Designing a nanobody against a TonB-dependent receptor

The target is a TonB-dependent receptor from Mucilaginibacter paludis, possibly a single domain of it.

Target sequence: MYRNSNGSCTYSIVRSTSNADPVVTGKIYEYGTTVALKTTGAIRVDGKVMGKTDAEGKFSFALQPGTYRFEAVGIPYQTFETQKIKVESSDSIKLNIYVKLYKNPLQ

Starting nanobody, numbered sequentially along the chain: QVQLQESGGGLVQAGGSLRLSCAASGTIFDIDFVGWYRQAPGKERELVAGIASAGGKFYADSVKSRFTISRDNAKNTVYLQMNSLKPEDTAVYYCAAWDFDDFRKRYWGQGTQVTVSS

Predicted structure:
Amino acid sequence: MYRNSNGSCTYSIVRSTSNADPVVTGKIYEYGTTVALKTTGAIRVDGKVMGKTDAEGKFSFALQPGTYRFEAVGIPYQTFETQKIKVESSDSIKLNIYVKLYKNPLQ
Amino acid sequence: QVQLQESGGGLVQAGGSLRLSCAASGTIFDIDFVGWYRQAPGKERELVAGIASAGGKFYADSVKSRFTISRDNAKNTVYLQMNSLKPEDTAVYYCAAWDFDDFRKRYWGQGTQVTVSS
Repeated sequence: MYRNSNGSCTYSIVRSTSNADPVVTGKIYEYGTTVALKTTGAIRVDGKVMGKTDAEGKFSFALQPGTYRFEAVGIPYQTFETQKIKVESSDSIKLNIYVKLYKNPLQ
Repeated sequence: QVQLQESGGGLVQAGGSLRLSCAASGTIFDIDFVGWYRQAPGKERELVAGIASAGGKFYADSVKSRFTISRDNAKNTVYLQMNSLKPEDTAVYYCAAWDFDDFRKRYWGQGTQVTVSS
């Protein structure tokens, strides 16, 4: 588990024998619970939205091989950035993110 | 550019109800999150309720079961139904809108006063 002042994440990687673009799937939860975000969240890479969560807090998107920090955003939750994660061809990454509520509204 | 205008505030007795409206103007009301914030004198602005573009809703604990947020896309308007009002709900209520593609783009209304007398 990786954590900082804004939240935590866990990930696992399973590589298939298929020659396909890597895929990231997972959920965004309220920190310290198994409850999904109450509102829509999004996963960003370098400021670009890669996917938004569904009603169950799930996201799924494909990307090119590379090393990334994934950024989870959502109101009224803290913005959380993962550690660097190396993503290789045919990787299936399961990424679960736990974000803290923002104590004070953004200005 | 999006501009927001709140309406529906006023004076009401404790136990009463009010419905606030947040009408959006601009080219498109396609935003990821719309929220109602409130600020009482001497207190910090707080998020009261919000609605995501996908329909997910948030409520502060202090207003759960009493307040209901809803959206009318045809009218480009978000509503806050406030029931069982208490004197502690007295505040200026602000509508705000957020776009996740540019997280720094935030739009605020001018506010509408809600006063709940005991």

Every structure and every change in binding described here is computed, not measured.

What does R106F do to binding? The binder's Arg106 lies in CDR3, and its partners are unknown because the starting design cannot be placed reliably on the target. The prediction is impaired binding, so the starting sequence remains the working design. This candidate has no reliable placement either, and no contact explains the cost of trading a positive charge for an aromatic ring.

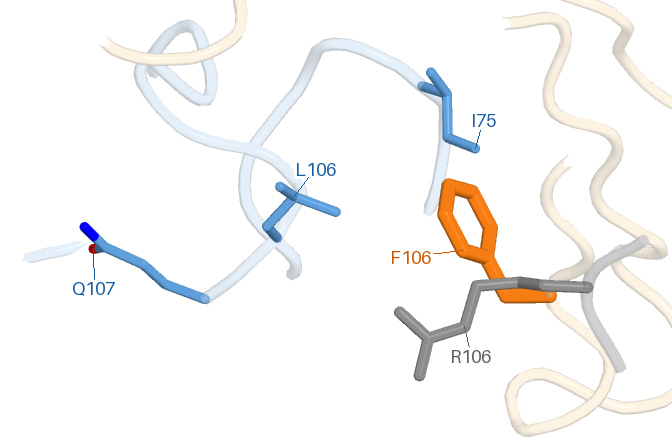
Close-up of R106F with target Ile75, Leu106 and Gln107, showing the old side chain in gray, the new one in orange and the target's residues in blue. Only one of the repeated predictions is pictured each time, with dashes for its possible hydrogen bonds; the discussion ignores those that don't recur across predictions.

Is F33T, which replaces a CDR1 phenylalanine of unknown contacts, predicted to bind more strongly? No, it appears to bind more weakly. The complex stays uncertain, but threonine is smaller and more polar, so the binder may have lost useful hydrophobic surface.

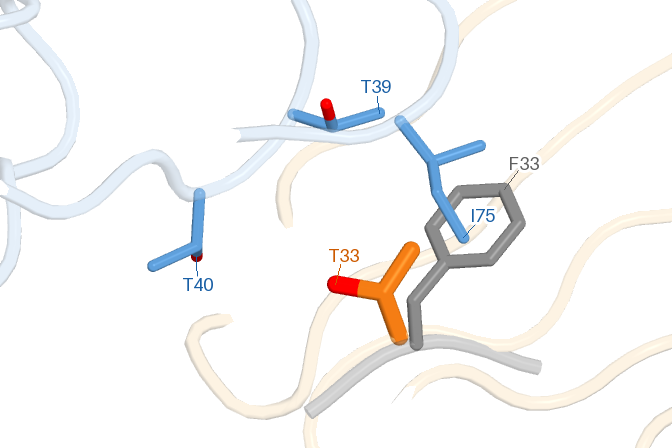
F33T with target Thr39, Thr40 and Ile75.

Would G56K strengthen the binder's grip? Gly56, in CDR2, has no side chain and no established partner. The grip is predicted to weaken. Lysine adds a long, flexible, positively charged arm, but without a dependable structure the cause stays open.

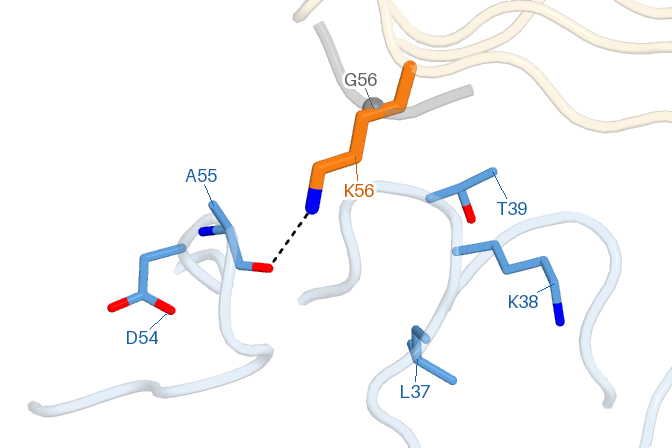
G56K with target Leu37, Lys38, Thr39, Asp54 and Ala55.

How does W98L compare with the working design, whose Trp98 sits in CDR3 with its contacts unresolved? The two match closely in predicted affinity, and the substitution is not kept. Leucine's contacts are just as unclear, though the tie suggests that the large indole ring is dispensable.

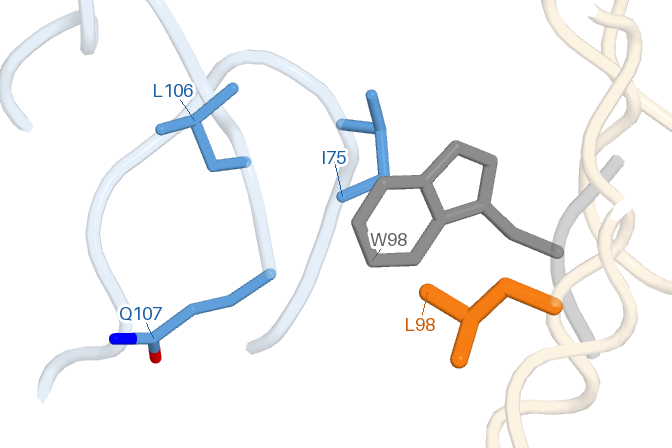
W98L with target Ile75, Leu106 and Gln107.

After D101F, how well does the binder bind? Asp101 is an acidic CDR3 residue with no partner yet assigned. The candidate is predicted to bind less well than before. Its position on the target is still doubtful, so either the lost charge or the added bulk could be responsible.

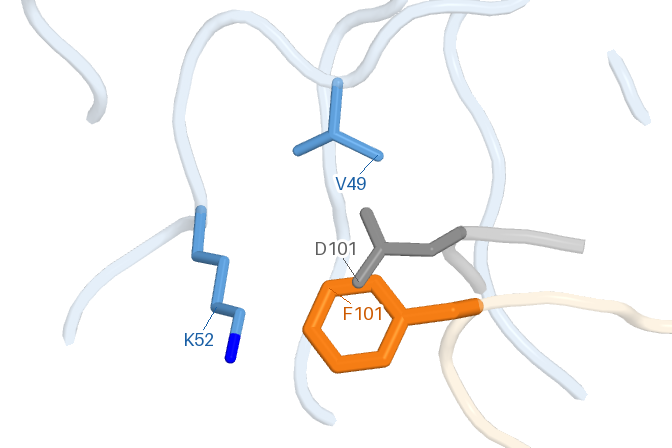
D101F with target Val49 and Lys52.

Does F33I make the binder stick better? It replaces the CDR1 ring, whose neighbours remain unknown, with a branched hydrocarbon. No, predicted binding gets worse. There are no trustworthy contacts to inspect, but isoleucine falling short along with threonine suggests that being nonpolar is not enough here.

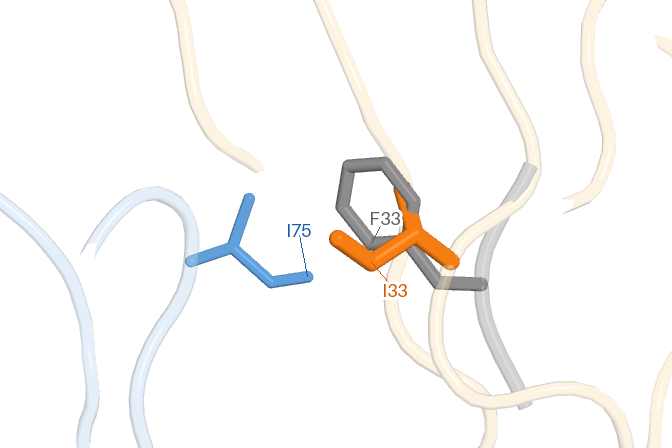
F33I with target Ile75, the old binder overlaid on the new placement.

What is the effect of W98P, at the CDR3 tryptophan whose role is still unsettled? Binding is predicted to suffer. No clear interface emerges. Since leucine is tolerated, the problem may be proline itself, which restricts the backbone and removes an amide hydrogen.

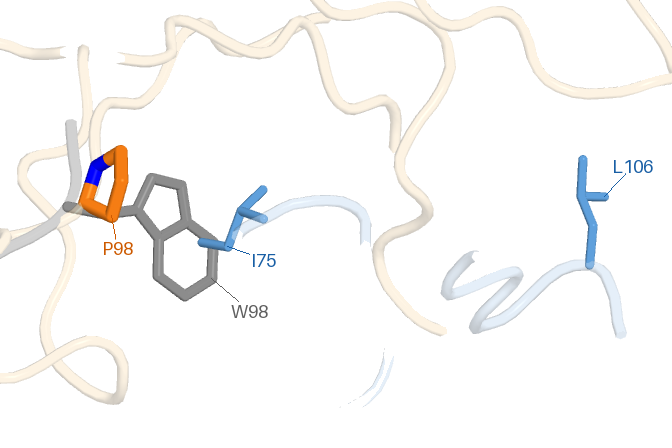
W98P with target Ile75 and Leu106.

Is G56Q expected to bind more strongly than the design with glycine at this unplaced CDR2 position? No, it appears comparable, and glycine stays. Glutamine has no dependable contacts, but the result hints that there is room for a side chain and that its chemistry matters.

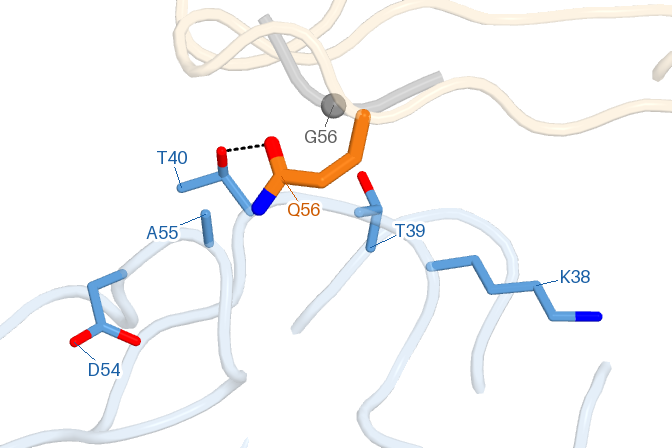
G56Q with target Lys38, Thr39, Thr40, Asp54 and Ala55.

Would F100V tighten the hold on the target? Phe100 is a CDR3 aromatic whose partners cannot yet be named. No, the modelled hold loosens. The arrangement remains ambiguous, though valine's much shorter reach could plausibly leave a hydrophobic surface uncovered.

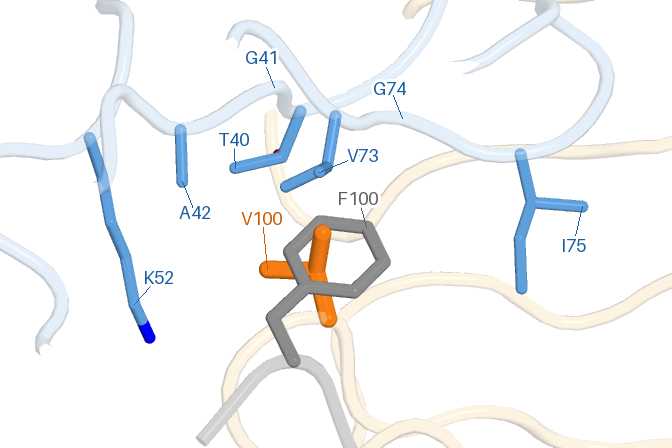
F100V with target Thr40, Gly41, Ala42, Lys52, Val73, Gly74 and Ile75.

How does F58I compare in affinity, given that Phe58 in CDR2 also has no known contacts? It is predicted to fall short of the working design. The model offers no firm structural explanation, although a branched side chain may be a poor stand-in for a flat ring.

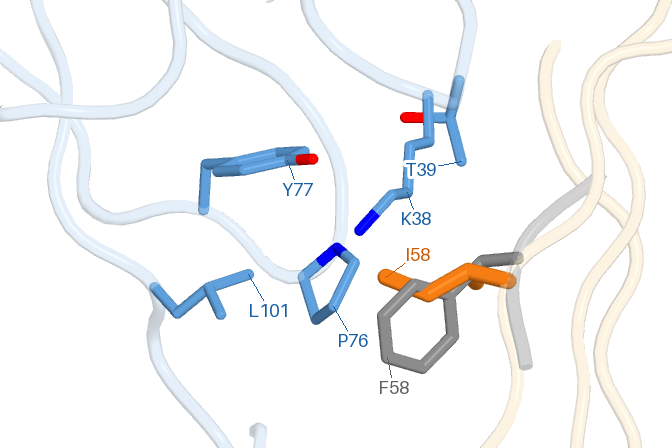
F58I with target Lys38, Thr39, Pro76, Tyr77 and Leu101.

How well does the binder do after D32A, which trims a CDR1 aspartate of undetermined role to a methyl group? Probably less well than before, according to the prediction. Alanine cannot be placed with confidence, but it can make none of the salt bridges or hydrogen bonds open to a carboxylate.

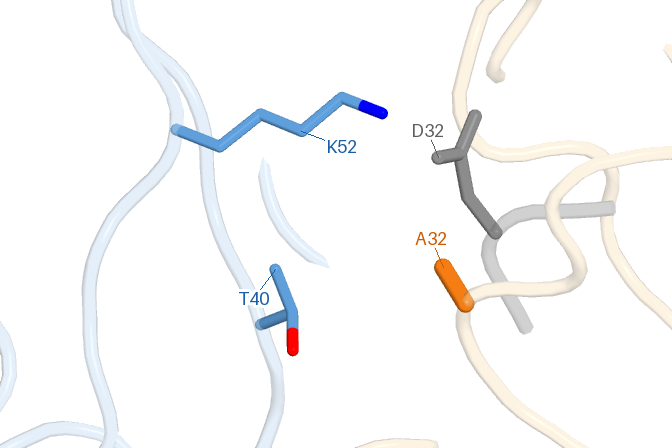
D32A with target Thr40 and Lys52.

Does F58M help the binder stick? It swaps the CDR2 ring, still without assigned partners, for a flexible nonpolar chain. No, computed binding worsens. The interface remains undefined, yet two hydrophobic replacements now point toward a preference for phenylalanine's shape.

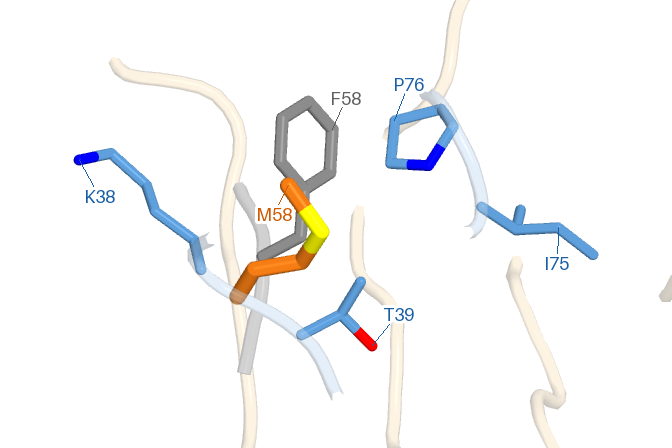
F58M with target Lys38, Thr39, Ile75 and Pro76.

What happens to binding with D32M, a longer, uncharged replacement for the CDR1 aspartate whose contacts are unknown? It is predicted to be impaired. Again the structure is unreliable. With both a smaller and a larger nonpolar residue doing worse, the missing carboxylate is the likely common cause.

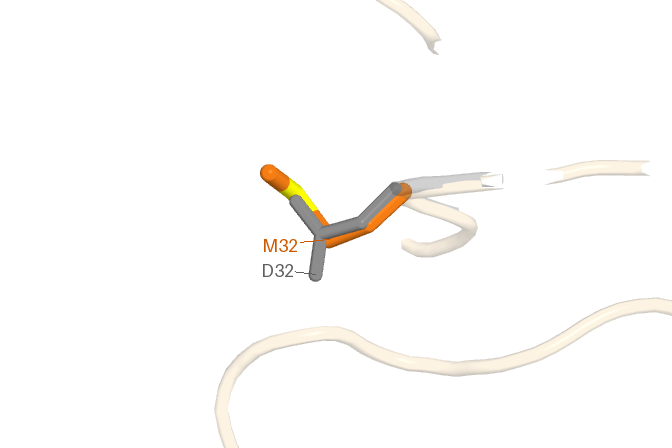
D32M, with the old binder overlaid on the new placement and no target residue near enough to draw.

Is F33L predicted to bind more strongly? Leucine keeps much of the hydrophobic bulk of Phe33, whose partners are still unidentified. No, it appears weaker. Contacts cannot settle why, but threonine, isoleucine and leucine all lack the aromatic ring, which may be what this position needs.

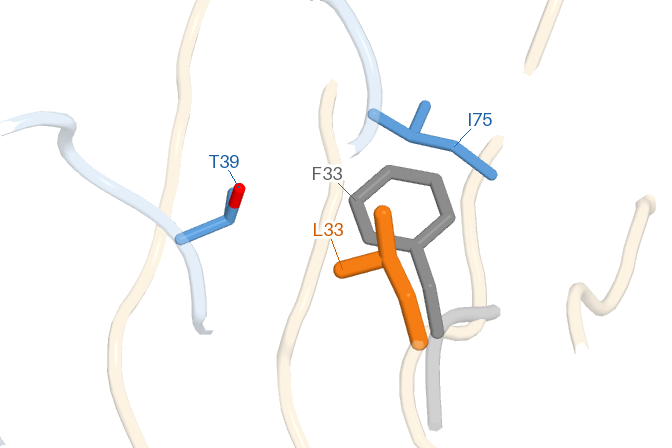
F33L with target Thr39 and Ile75.

Would D101Y firm up the grip by putting a ring with a hydroxyl in place of the unpartnered or simply unresolved Asp101 in CDR3? No, the grip is expected to weaken. The complex is still uncertain. Tyrosine and phenylalanine both do worse, suggesting a preference for something small or acidic.

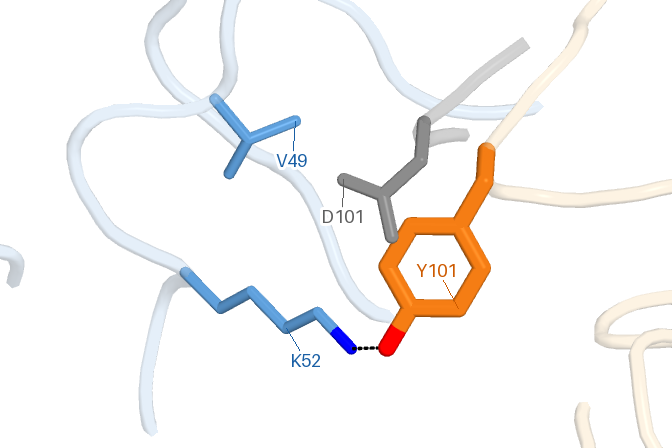
D101Y with target Val49 and Lys52.

How does A54S compare with the working design? Ala54 is a small CDR2 residue with no established contacts. The candidate outperforms it in predicted affinity and becomes the new working design. The binder now has a credible placement, in which Ser54 hydrogen-bonds to target Thr40 through both its backbone and its side chain. The added hydroxyl probably helps anchor CDR2 to this polar loop while taking up little extra room.

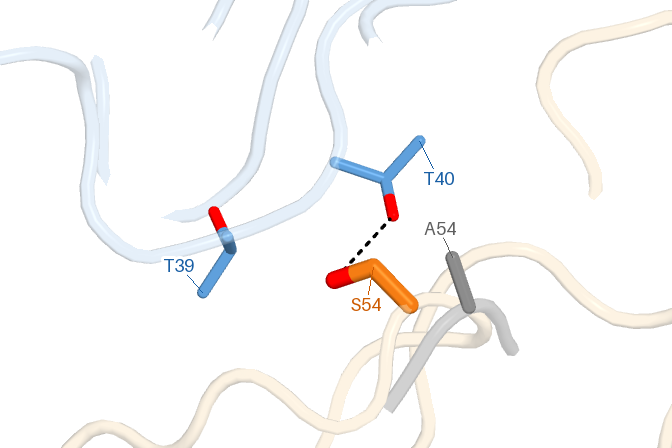
A54S with target Thr39 and Thr40.

After W98D, how well does the binder bind? In the working design, Trp98 rests against target Ile75 and Gln107. The predicted binding is better than before, so W98D is carried forward with A54S. Asp98 still touches Ile75 but no longer reaches Gln107. It makes no new hydrogen bond or salt bridge to the target, so its contacts do not explain the gain. The earlier tie with leucine agrees that the indole is unnecessary, while the loss with proline shows that not just any smaller residue will do.

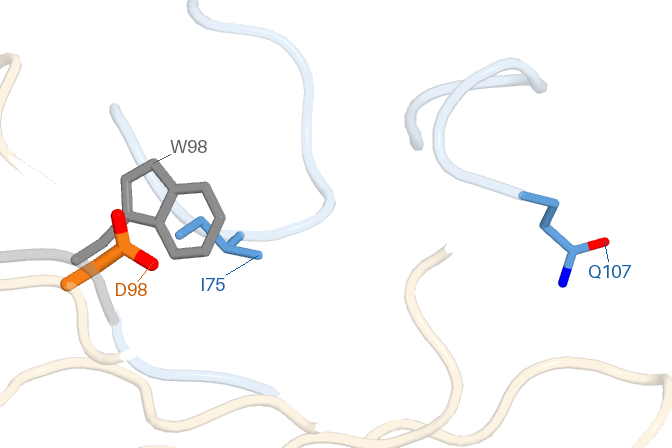
W98D with target Ile75 and Gln107.

Does G56Y make the binder stick better? As the working design now sits, Gly56 only grazes target Lys38 and Thr39. Yes, predicted binding improves, and G56Y joins the other two substitutions. Tyr56 lies against Lys38, Thr39 and Pro76. Nearby, the binder's Ser54 gains a hydrogen bond to the backbone of target Lys38. The binder's Asp32 shifts its close packing from target Lys52 to Thr40, while its Phe33 loses touch with target Thr39 and its Phe100 with target Gly41.

A broad, rigid ring probably covers the proline and the hydrocarbon part of the lysine in a way that flexible chains cannot. That would fit glutamine's neutral result, and the earlier lysine may have been repelled by target Lys38. Both were tried before A54S and W98D, however, so the comparison is imperfect.

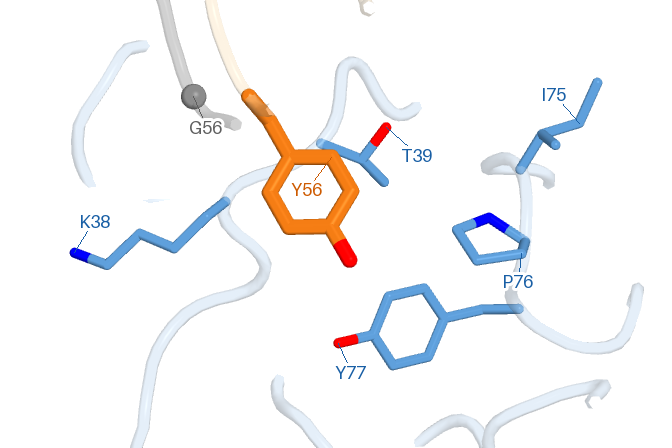
G56Y with target Lys38, Thr39, Ile75, Pro76 and Tyr77.

What does F100M do to binding? The binder's Phe100 now nestles against target Thr40, Ala42, Val73, Gly74 and Ile75, and its backbone hydrogen-bonds to Arg44. Predicted binding is severely impaired, and phenylalanine stays. Met100 keeps only the Ile75 contact, and the binder moves on the target. Its framework residue Leu47 picks up target Tyr102, but its Ser53 loses its hydrogen bonds to target Thr40 and its Ser54 loses the one to the Lys38 backbone. Taken with the valine result, this suggests that the ring fills a hydrophobic site and thereby keeps CDR2 in position too.

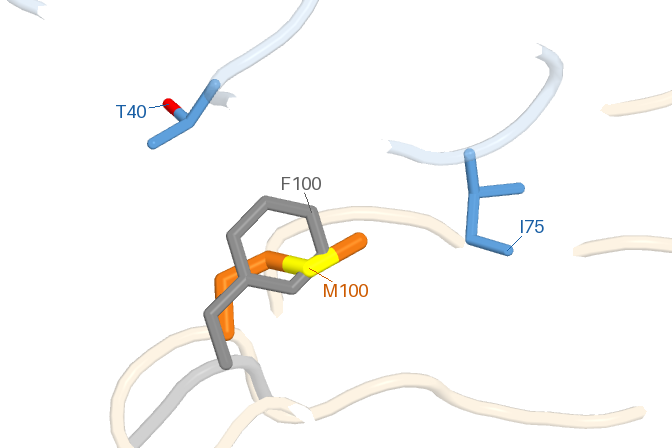
F100M with target Thr40 and Ile75, the old binder overlaid on the new placement.

The best design overall is A54S+W98D+G56Y. It is predicted to bind far better than the starting nanobody, although its modelled interface is only moderately certain.

Final sequence: QVQLQESGGGLVQAGGSLRLSCAASGTIFDIDFVGWYRQAPGKERELVAGIASSGYKFYADSVKSRFTISRDNAKNTVYLQMNSLKPEDTAVYYCAADDFDDFRKRYWGQGTQVTVSS

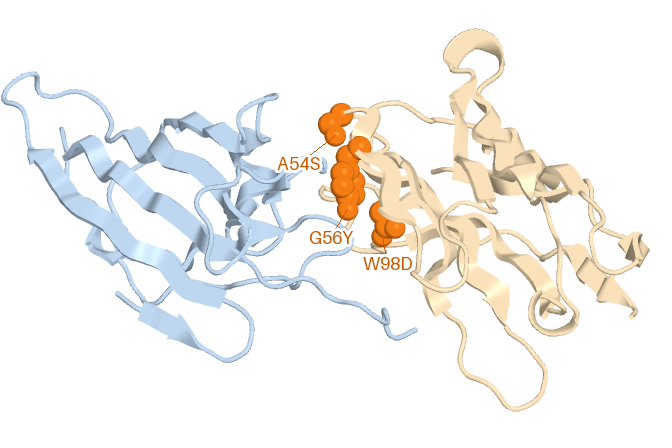
The whole final complex, with the target in pale blue, the binder in pale orange and the side chains that differ from the start as orange spheres.

What does this target want from a binder? The predictions favor, above all, phenylalanine at binder position 100, covering the target surface around Ala42, Val73, Gly74 and Ile75. They also favor aromatic rings along the adjoining target loops, with the binder's Phe33 on Ile75, Phe58 on Pro76, and Tyr56 across Lys38, Thr39 and Pro76. Every non-aromatic replacement tried at 33, 58 or 100 lowers predicted binding.

Around target Thr40, the models favor small hydrogen-bonding side chains, supplied by the binder's Ser53 and Ser54. They favor aspartate at binder position 32, where it forms a salt bridge with target Lys52, and at 101, where it touches Val49 and hydrogen-bonds to its backbone. Aspartate is also preferred over tryptophan at 98, for reasons that remain unclear. The binder's Tyr37, Ala52 and Phe103 complete the modelled interface against target Pro105, Thr39 and Gly47 respectively, but no candidate tests them.

The predictions argue against nonpolar residues at binder position 32, lysine at 56, proline at 98, and aromatics at 101 or in place of Arg106, though these lessons come from complexes of uncertain structure. The clearest warning is to keep the ring at position 100.